An antibody Fv against an acyl carrier protein

Our starting design is an antibody Fv whose loops rest on a largely acidic, helical face of an acyl carrier protein from Actinomycetes.

Here is the target: MTASLVDKDELRKVIATTLDIDVDEVTDDAHFVQDLEVDSLMALEIAVTLEKRFQVKIDDTEMAGITSLTSTYELLCGLLAERAGR

And here is the starting Fv: VH: EVQLVESGGGLVQPKGSLKLSCAASGFTSTDRSSNWVRQAPGKGLEWVARIRRFRGRLVTYYADSVKDRFTISRDDSQSMLYLQMNNLKTEDTAMYYCVRKNFAYWGQGTSVTVSS VL: DIQMTQSPASLSASVGETVTITCRASGNIGNFLAWFQQKQGKSPQLLVYNANTLADGVPSRFSGSGSGTQYSLKINSLQPEDFGSYYCQHNLSDRYTFGGGTKLEIK

The two are predicted to dock like this:
Amino acid sequence: MTASLVDKDELRKVIATTLDIDVDEVTDDAHFVQDLEVDSLMALEIAVTLEKRFQVKIDDTEMAGITSLTSTYELLCGLLAERAGR
Amino acid sequence: EVQLVESGGGLVQPKGSLKLSCAASGFTSTDRSSNWVRQAPGKGLEWVARIRRFRGRLVTYYADSVKDRFTISRDDSQSMLYLQMNNLKTEDTAMYYCVRKNFAYWGQGTSVTVSS
Amino acid sequence: DIQMTQSPASLSASVGETVTITCRASGNIGNFLAWFQQKQGKSPQLLVYNANTLADGVPSRFSGSGSGTQYSLKINSLQPEDFGSYYCQHNLSDRYTFGGGTKLEIK
């Protein structure tokens, strides 16, 4: 259900473009802060880009889940599943 | 094996200059940012300077204590990081560490003593 | 700039005890916080990043916690190799700041 709404490879490209890095650097479990050196401004840019692209709201609590491609994918799947179930 | 080796430390008089070098080897990817951190004898850690690649350009940042006296630079073709230190003061006396990969890798340090 | 206030400055404990070191930021740092260990005569080593994530190879008796402006490092069941100095650091943006450090000594 949610898997058809989020393409992990599309998400990888969105994150890589937002961070201005090569797509192959955004591995599934690379940590955004530690491994990709994402700071607070870049983290906010990712969240805003995802809100716009996927038509979701990401609150401060959910921002903590934007730490890797995998955790971001799981967050988006959860948010979209909630929207679809309503 | 990943290594960071600092060099260029020593004894220097106040108002003198010194250039530190850091040779990196064994890293498999291009470094995003590099840092210098220092530690005065018996004291805590103090971040000194950062150089990062941001949107196609190298951007530098400095602690207020060293701004306008120190210059960080790097040569990616030789995997080198540098710290040019001018107008040295006795309070610059410290062990200087080369730091990479968001503080995951530290060199062993090079000692700088500023004394008359 | 955001300043980091670390406490206590020194701490004596016995092997097997549990200790907690705290770090307070002068503004919200959004979990952009790391912890470092420095053993006598050695370079610092990364222990925790992003407030609560253990670096590779760090024993599970270490844990980081906190949010906003208040953060803690907890060391359960101290081992002889854990004595040394500990530092917090924010990496919120372009410039970084270390806490003043905590020296952990054997009682």
């Amino acid at each position: 259900m949610t898997a058809s709404l989020v393409d992990k490879d599309e998400l990888r490209k969105v994150i890589a473009t937002t961070l201005d890095i090569d797509v192959d650097e955004v591995t599934d479990d690379a940590h955004f802060v530690q491994d990709l050196e994402v700071d607070s401004l870049m983290a906010l840019e990712i969240a805003v880009t995802l809100e716009k692209r996927f038509q979701v709201k990401i609150d401060d609590t959910e921002m903590a889940g934007i730490t890797s491609l995998t955790s971001t994918y799981e967050l988006l799947c959860g948010l979209l599943a909630e929207r679809a179930g309503r | 094996e990943v290594q960071l080796v600092e060099s260029g430390g020593g004894l220097v008089q106040p108002k003198g200059s010194l250039k530190l070098s850091c040779a990196a080897s064994g890293f498999t990817s291009t470094d995003r940012s590099s840092n210098w951190v220092r530690q005065a004898p018996g004291k805590g850690l103090e971040w000194v300077a950062r150089i990062r690649r941001f949107r196609g350009r190298l951007v530098t940042y400095y602690a207020d204590s060293v701004k306008d006296r120190f210059t960080i630079s790097r040569d990616d073709s030789q995997s080198m990081l540098y710290l040019q230190m001018n107008n040295l003061k006795t309070e610059d006396t410290a062990m200087y560490y080369c730091v990479r990969k968001n503080f995951a890798y530290w060199g062993q340090g090079t000692s700088v003593t500023v004394s008359s | 700039d955001i300043q980091m206030t670390q406490s206590p400055a020194s701490l004596s404990a016995s092997v097997g005890e549990t200790v907690t070191i705290t770090c307070r930021a002068s503004g919200n740092i959004g979990n952009f916080l790391a912890w470092f260990q420095q053993k006598q005569g050695k370079s610092p080593q990364l222990l925790v990043y992003n407030a609560n994530t253990l670096a590779d190879g760090v024993p599970s008796r270490f844990s980081g916690s906190g949010s906003g402006t208040q953060y803690s490092l907890k060391i359960n069941s101290l081992q002889p190799e854990d004595f040394g100095s500990y530092y917090c650091q924010h990496n919120l943006s372009d410039r970084y700041t270390f806490g003043g450090g905590t020296k952990l000594e054997i009682k």

Numbering runs sequentially along each chain, not by an antibody scheme. Structures and effects on binding alike are computed from a model's view of the interface; nothing is measured.

Heavy-chain Arg32, Arg52 and Arg55 form salt bridges with the target's Glu25, Asp39 and Glu45, respectively, while CDR-H3 hydrogen-bonds to its Val33 and Gln34. The light chain covers the target's His31, Val33, Gln34, Asp39 and Ser40. Each round mutates the best design so far, which we call the parent.

We begin in the light chain, with leucine in place of Phe32 and tryptophan in place of Tyr49. The CDR-L1 phenylalanine lies against the target's Val33, Asp39 and Ser40, the framework tyrosine against its His31 and Gln34. The pair is predicted to weaken binding greatly. The model cannot place this variant reliably, so we can only guess whether the lost ring or the added bulk matters more.

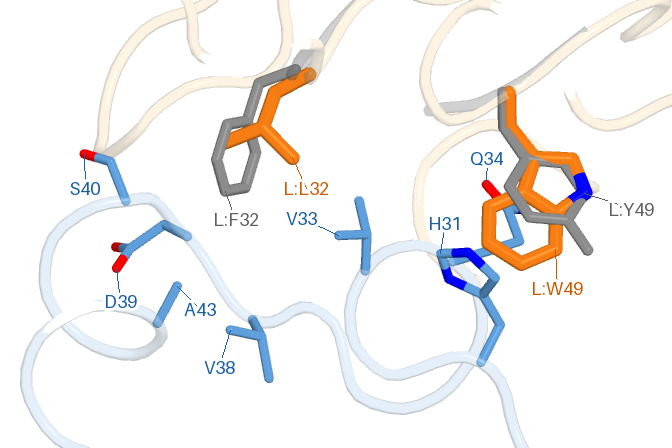
Light-chain Leu32 and Trp49 laid onto the parent's pose near target His31, Val33 and Ser40, with old side chains gray, new ones orange and target residues blue. Only one of the repeated predictions is pictured each time, with dashes for its possible hydrogen bonds; the text counts only contacts that most of the models share.

Round two puts tyrosine in place of heavy-chain Phe54, serine in place of heavy-chain Asn102 and tryptophan in place of light-chain Phe32. Phe54 has no steady contact, Asn102 meets the target's Val33, Gln34 and Glu37, and Phe32 covers the patch we just saw. This variant scores above the parent and replaces it. Trp32 additionally reaches the target's Ala43, Tyr54 finds its Met42, and Ser102 keeps the bond to its Val33 backbone. The pose shifts: heavy-chain Arg50 pairs with target Asp39, and heavy-chain Arg32 leaves target Glu25 and bonds to the Leu19 backbone. Broader aromatic coverage may help, but the mutations share the credit.

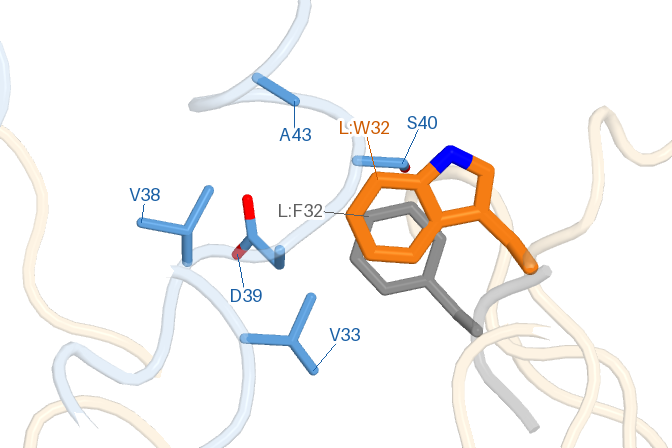
Tryptophan in place of light-chain Phe32, with target Val33, Asp39, Ser40 and Ala43.

Next comes glycine in place of heavy-chain Ser33, which grazes the target's Glu37, and serine in place of light-chain Trp32, which spans its Val33, Asp39, Ser40 and Ala43. By the model, the result is far less likely to bind. No dependable pose emerges. Serine probably leaves the tryptophan's patch bare, and glycine may also loosen CDR-H1.

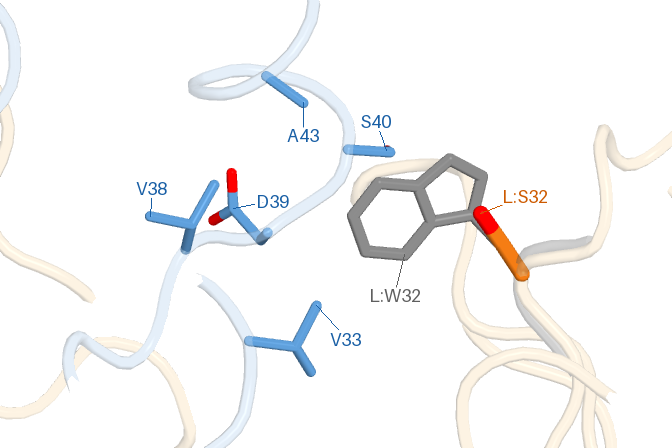
Serine in place of light-chain Trp32, laid onto the parent's pose by target Val33, Ser40 and Ala43.

Now take threonine in place of heavy-chain Ser29 and alanine in place of light-chain Leu92, residues that only brush the target's Glu37 and Ser40, respectively. Predicted binding weakens. Thr29 bonds to the target's Asp35 backbone and Ala92 to its Ser40, while heavy-chain Arg32 and light-chain Ser93 lose bonds to target Leu36 and Ser40. New hydrogen bonds can come at the price of old ones.

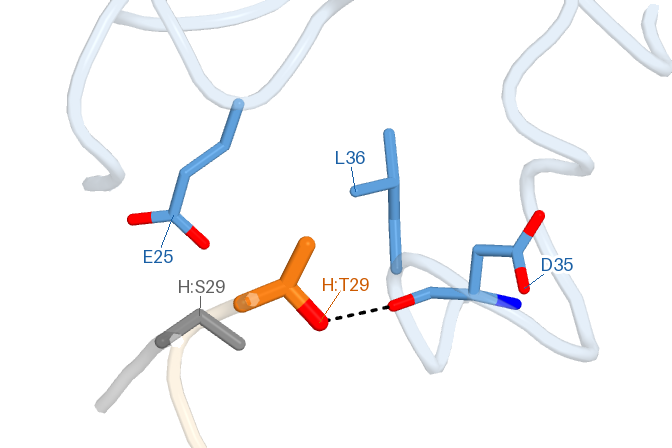
Threonine in place of heavy-chain Ser29 near target Asp35 and Leu36, with the parent laid onto the new pose.

Round five tries leucine in place of light-chain Tyr49, which now covers the target's His31, Val33 and Gln34, and alanine in place of light-chain Asn91, at the edge of its Ser40. The variant scores below the parent. Leu49 misses target His31, and heavy-chain Tyr54 comes off target Met42. A leucine may be too short to do this ring's job.

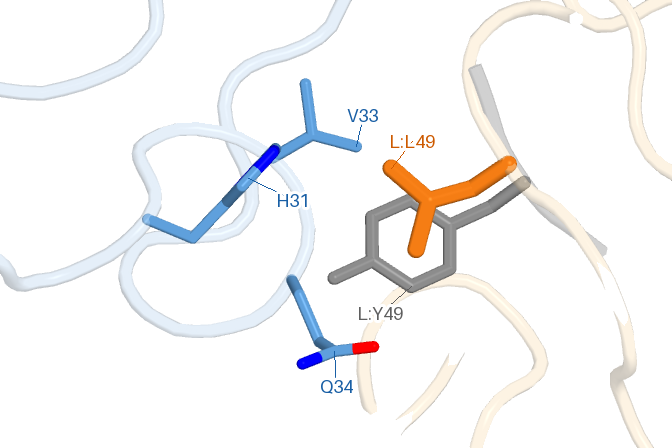
Leucine in place of light-chain Tyr49, with target His31, Val33 and Gln34.

Consider isoleucine in place of heavy-chain Thr30, which skims the target's Glu37, and glutamine in place of light-chain Ser93, whose backbone bonds to its Ser40. Predicted binding is essentially unchanged, so the parent stays. Ile30 remains peripheral, and Gln93 keeps the bond while adding contact with target Leu41. A backbone bond plausibly tolerates different side chains.

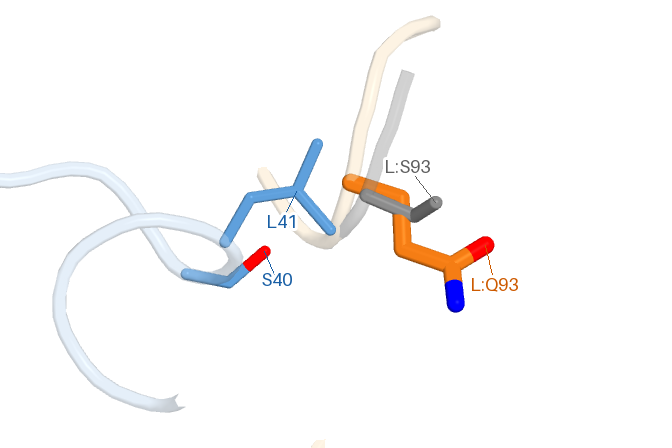
Glutamine in place of light-chain Ser93, with target Ser40 and Leu41.

Round seven combines lysine in place of heavy-chain Arg55, tyrosine in place of heavy-chain Phe103 and leucine in place of light-chain Gly30. Only the arginine has a steady partner, the target's Glu45. Together they are predicted to weaken binding. Yet Lys55 keeps the salt bridge, Leu30 reaches target Asp60, and Tyr103 stays out of contact. The contacts do not explain the decline.

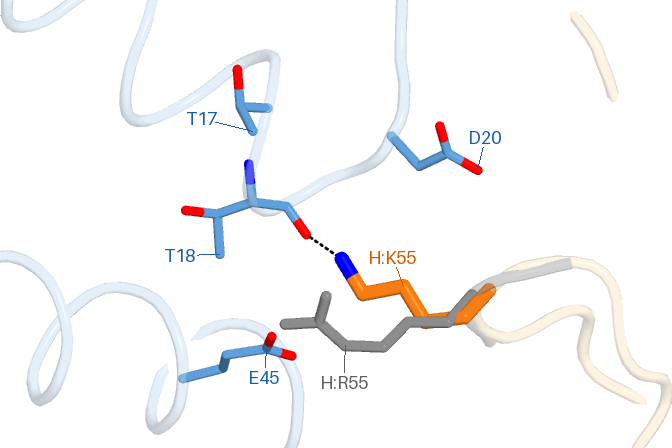
Lysine in place of heavy-chain Arg55, with target Thr18, Asp20 and Glu45.

In CDR-L3, we try glutamate in place of light-chain Asp94 and leucine in place of light-chain Tyr96, which lightly touch the target's Leu41 and Asp39, respectively. The score falls far below the parent's. Neither newcomer holds a contact, and heavy-chain Arg50 and Tyr54 lose target Asp39 and Met42. Perhaps Tyr96 supports the neighboring loops from the junction of the chains.

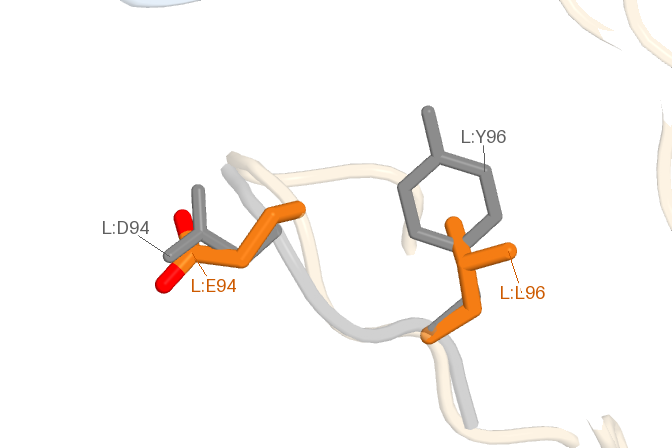
Light-chain Glu94 and Leu96, with the parent laid onto the new pose and no target residue close enough to draw.

Round nine pairs lysine in place of heavy-chain Arg55, the partner of target Glu45, with glycine in place of light-chain Ser93, bonded through its backbone to target Ser40. This is predicted to strengthen binding, and it becomes the parent. Gly93 keeps its bond, while Lys55 only grazes Glu45. Glycine may ease the loop's shape, but the contacts offer no clear reason. Notice that the same lysine has now appeared in both a loss and a gain.

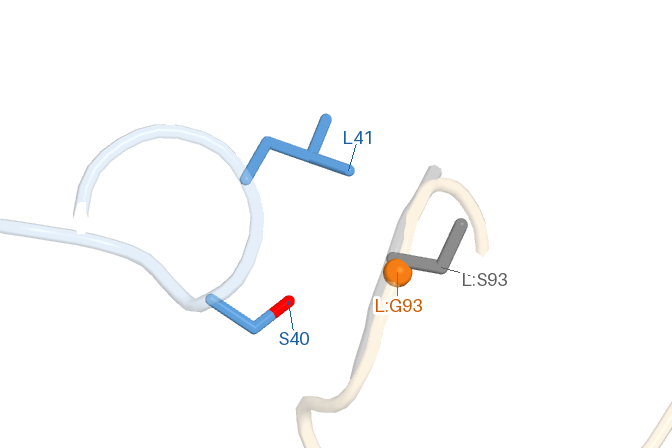
Glycine in place of light-chain Ser93, with target Ser40 and Leu41.

What about valine in place of heavy-chain Tyr54, which rests on the target's Met42, and glutamate in place of light-chain Tyr96, which brushes its Asp39? The model finds this variant much less likely to bind. Neither new residue makes steady contact. Valine probably lacks the reach, and glutamate may be unwelcome near an aspartate. Both replacements of Tyr96 have accompanied large losses.

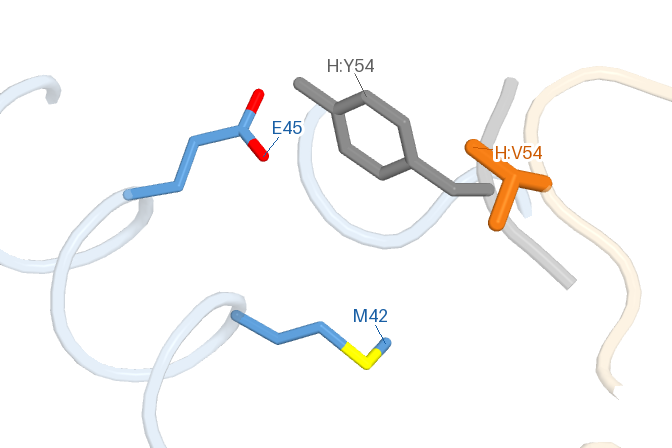
Valine in place of heavy-chain Tyr54, with target Met42 and Glu45.

Round eleven has serine in place of heavy-chain Arg32 and methionine in place of light-chain Tyr49. The arginine bonds to the target's Leu19 and Leu36 backbones and engages its Glu37; the tyrosine covers its His31, Val33 and Gln34. Binding is predicted to weaken. Ser32 loses those bonds, Met49 misses target His31, and several other heavy-chain contacts disappear. Serine seems too short to bridge the same backbone groups.

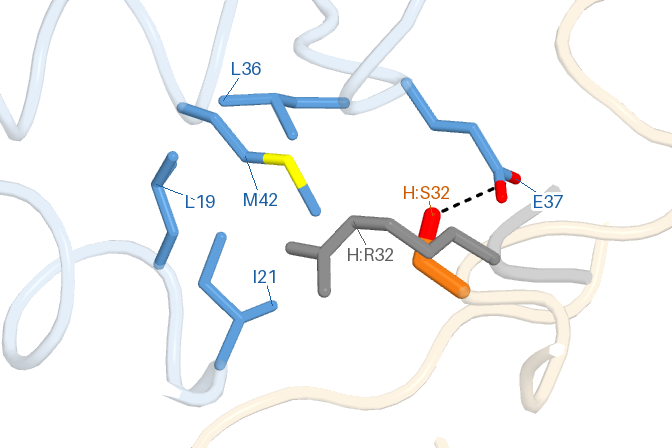
Serine in place of heavy-chain Arg32, with target Leu19, Leu36 and Glu37.

Then comes tyrosine in place of that same heavy-chain Arg32, with serine in place of heavy-chain Lys101, loosely touching the target's Gln34, Asp35 and Glu37. This scores below the parent. Tyr32 lies against target Ile21 and Glu37 without the arginine's bonds, and Ser101 makes a backbone bond to target Gln34. Bulk apparently cannot stand in for those bonds, and removing positive charge from this acidic site may also hurt.

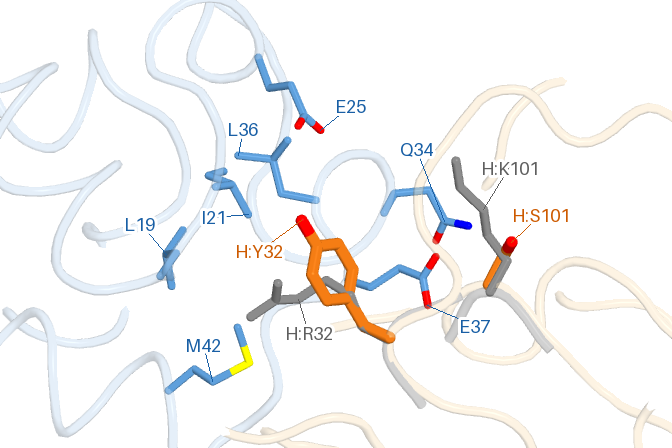
Heavy-chain Tyr32 and Ser101 in place of arginine and lysine, with target Leu19, Ile21, Gln34 and Glu37.

Round thirteen brings leucine in place of heavy-chain Tyr54, on the target's Met42, and serine in place of light-chain Tyr49, on its His31, Val33 and Gln34. The variant is less likely to bind, by the model. Leu54 has no steady partner, and Ser49 trades its packing for a hydrogen bond to target Gln34. Neighbors pick up target Met42 and His31, but seemingly cannot make up for the rings.

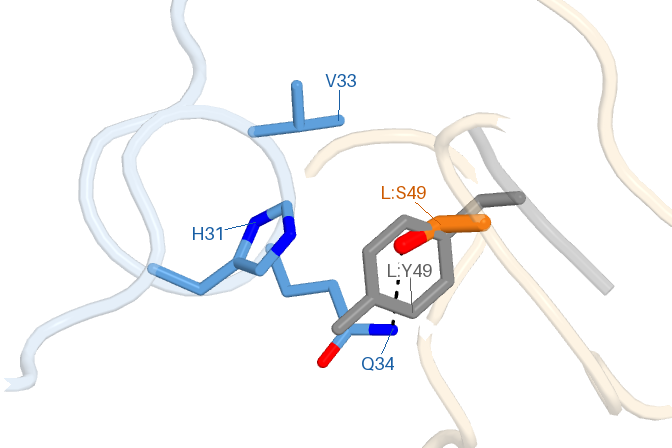
Serine in place of light-chain Tyr49, with target His31, Val33 and Gln34.

Now try lysine in place of heavy-chain Thr30 and leucine in place of light-chain Asp94, at the fringes of the target's Glu37 and Leu41, respectively. The score is about level, and we keep the parent. Lys30 forms no salt bridge. Leu94 settles against target Leu41, but heavy-chain Arg52 and Tyr54 lose target Leu41 and Met42, so the changes may cancel.

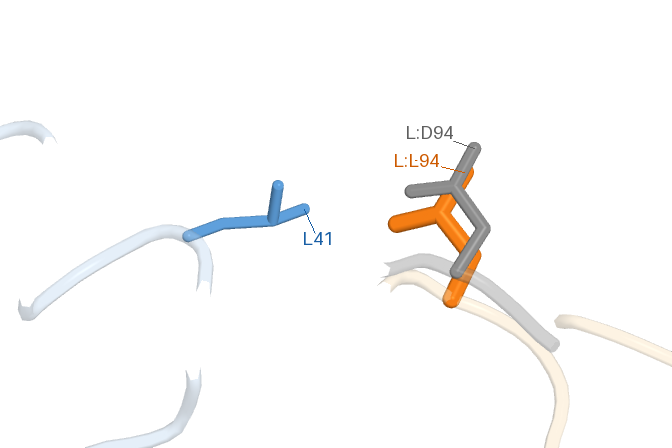
Leucine in place of light-chain Asp94, with target Leu41.

Round fifteen puts isoleucine in place of heavy-chain Arg52, which pairs with the target's Asp39 and leans on its Leu41, and glutamine in place of light-chain Asn91, which grazes its Ser40. Predicted binding strengthens, giving us a new parent. Both new residues touch only lightly, and the gains lie elsewhere: heavy-chain Arg32 reaches target Met42, heavy-chain Ser33 regains its backbone bond to target Glu37, and light-chain Asn50 meets target His31. With heavy-chain Arg50 already serving Asp39, the neighboring arginine may have been dispensable, though neither mutation is tested alone.

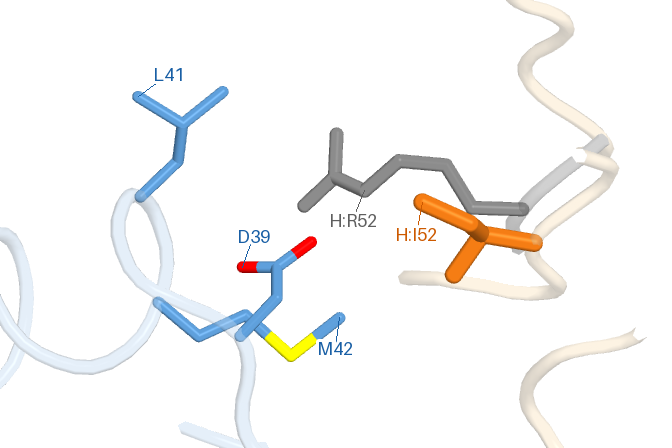
Isoleucine in place of heavy-chain Arg52, with target Asp39, Leu41 and Met42.

Next is threonine in place of heavy-chain Asp31, whose negative charge sits near the target's Glu37, and phenylalanine in place of light-chain Leu92, skimming its Ser40. The prediction hardly moves, and the parent stands. Thr31 removes the like-charge pairing and Phe92 lies against Ser40, while light-chain Asn50 loses target His31. That repulsion may have cost little.

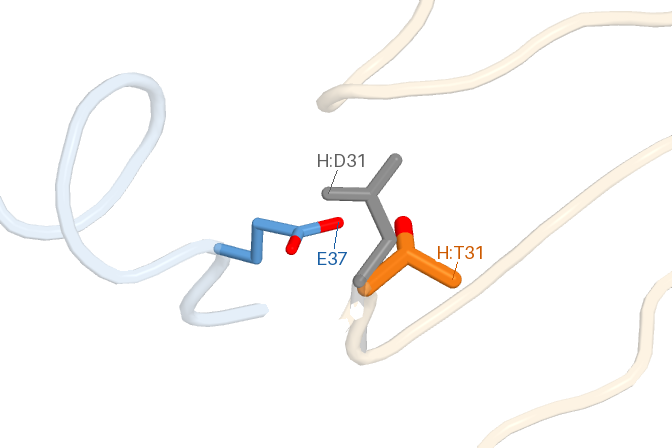
Threonine in place of heavy-chain Asp31, with target Glu37.

Round seventeen changes the heavy chain with tyrosine in place of Ser33, asparagine in place of Ile52 and lysine in place of Ser102. The serines bond to the target's Glu37 and Val33, respectively, and the isoleucine brushes its Asp39 and Met42. The variant scores far below the parent. Tyr33 engages target Glu37 and Asp39, Lys102 lies on target Val33 and Glu37 and bonds to the Val38 backbone, and Asn52 barely participates. Despite the added contacts, larger side chains may crowd this loop.

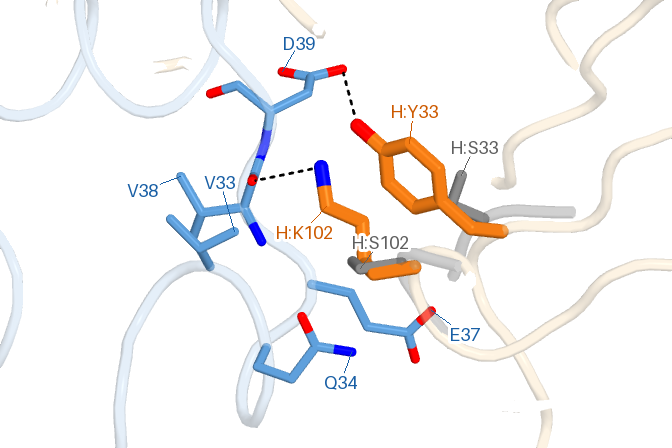
Heavy-chain Tyr33 and Lys102 in place of serines, with target Val33, Glu37, Val38 and Asp39.

Round eighteen takes valine in place of heavy-chain Ile52, leucine in place of heavy-chain Tyr54 and histidine in place of light-chain Trp32. Ile52 touches little, Tyr54 now lies on the target's Leu19 and Met42 and bonds to its Thr18 backbone and Glu45, and Trp32 covers its Val33, Asp39, Ser40 and Ala43. The combination is predicted to weaken binding sharply. The model settles on no trustworthy pose, plausibly because both large rings are gone.

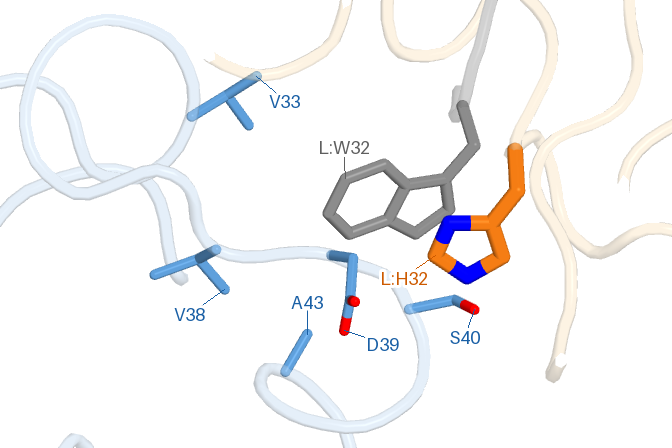
Histidine in place of light-chain Trp32, laid onto the parent's pose by target Val33, Ser40 and Ala43.

The best design overall is therefore the one from round fifteen, carrying heavy-chain Ile52, Tyr54, Lys55 and Ser102, and light-chain Trp32, Gln91 and Gly93. Its predicted binding is far stronger than the start's, though the modelled interface is only moderately confident.

Here is its sequence: VH: EVQLVESGGGLVQPKGSLKLSCAASGFTSTDRSSNWVRQAPGKGLEWVARIIRYKGRLVTYYADSVKDRFTISRDDSQSMLYLQMNNLKTEDTAMYYCVRKSFAYWGQGTSVTVSS VL: DIQMTQSPASLSASVGETVTITCRASGNIGNWLAWFQQKQGKSPQLLVYNANTLADGVPSRFSGSGSGTQYSLKINSLQPEDFGSYYCQHQLGDRYTFGGGTKLEIK

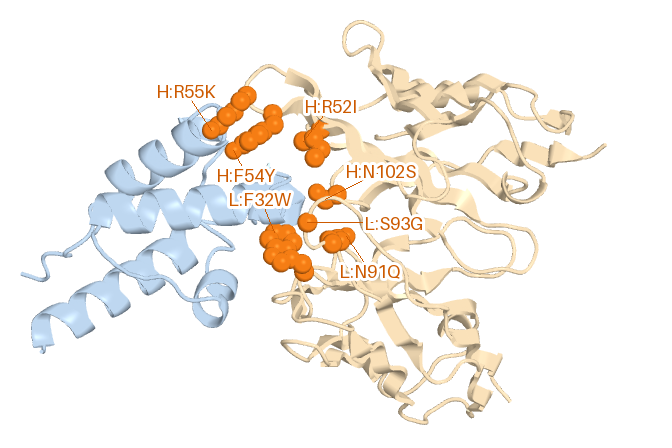
The final complex, with the target pale blue, the binder pale orange and side chains that differ from the start as orange spheres.

So what does this target want? With mutations always tested in groups, the answers are inferences. The predictions favor large aromatics: light-chain Trp32 over the target's Val33, Asp39, Ser40 and Ala43, light-chain Tyr49 over its His31, Val33 and Gln34, and heavy-chain Tyr54 on its Leu19 and Met42, with a hydroxyl available for hydrogen bonding.

They favor well-placed positive side chains in the heavy chain: Arg32 for the target's Leu19 and Leu36 backbones, Arg50 for its Asp39, Lys55 for its Glu45 and Lys101 beside its Glu37. They also favor small residues at heavy-chain 33 and 102 and light-chain 93, where the bonds involve backbone. Heavy-chain 30 and 31 look more forgiving.

The predictions argue against shrinking those aromatics, replacing light-chain Tyr96 or heavy-chain Arg32, and crowding the target's loop from Glu37 to Asp39. An extra contact or salt bridge is not enough by itself to make a design score better.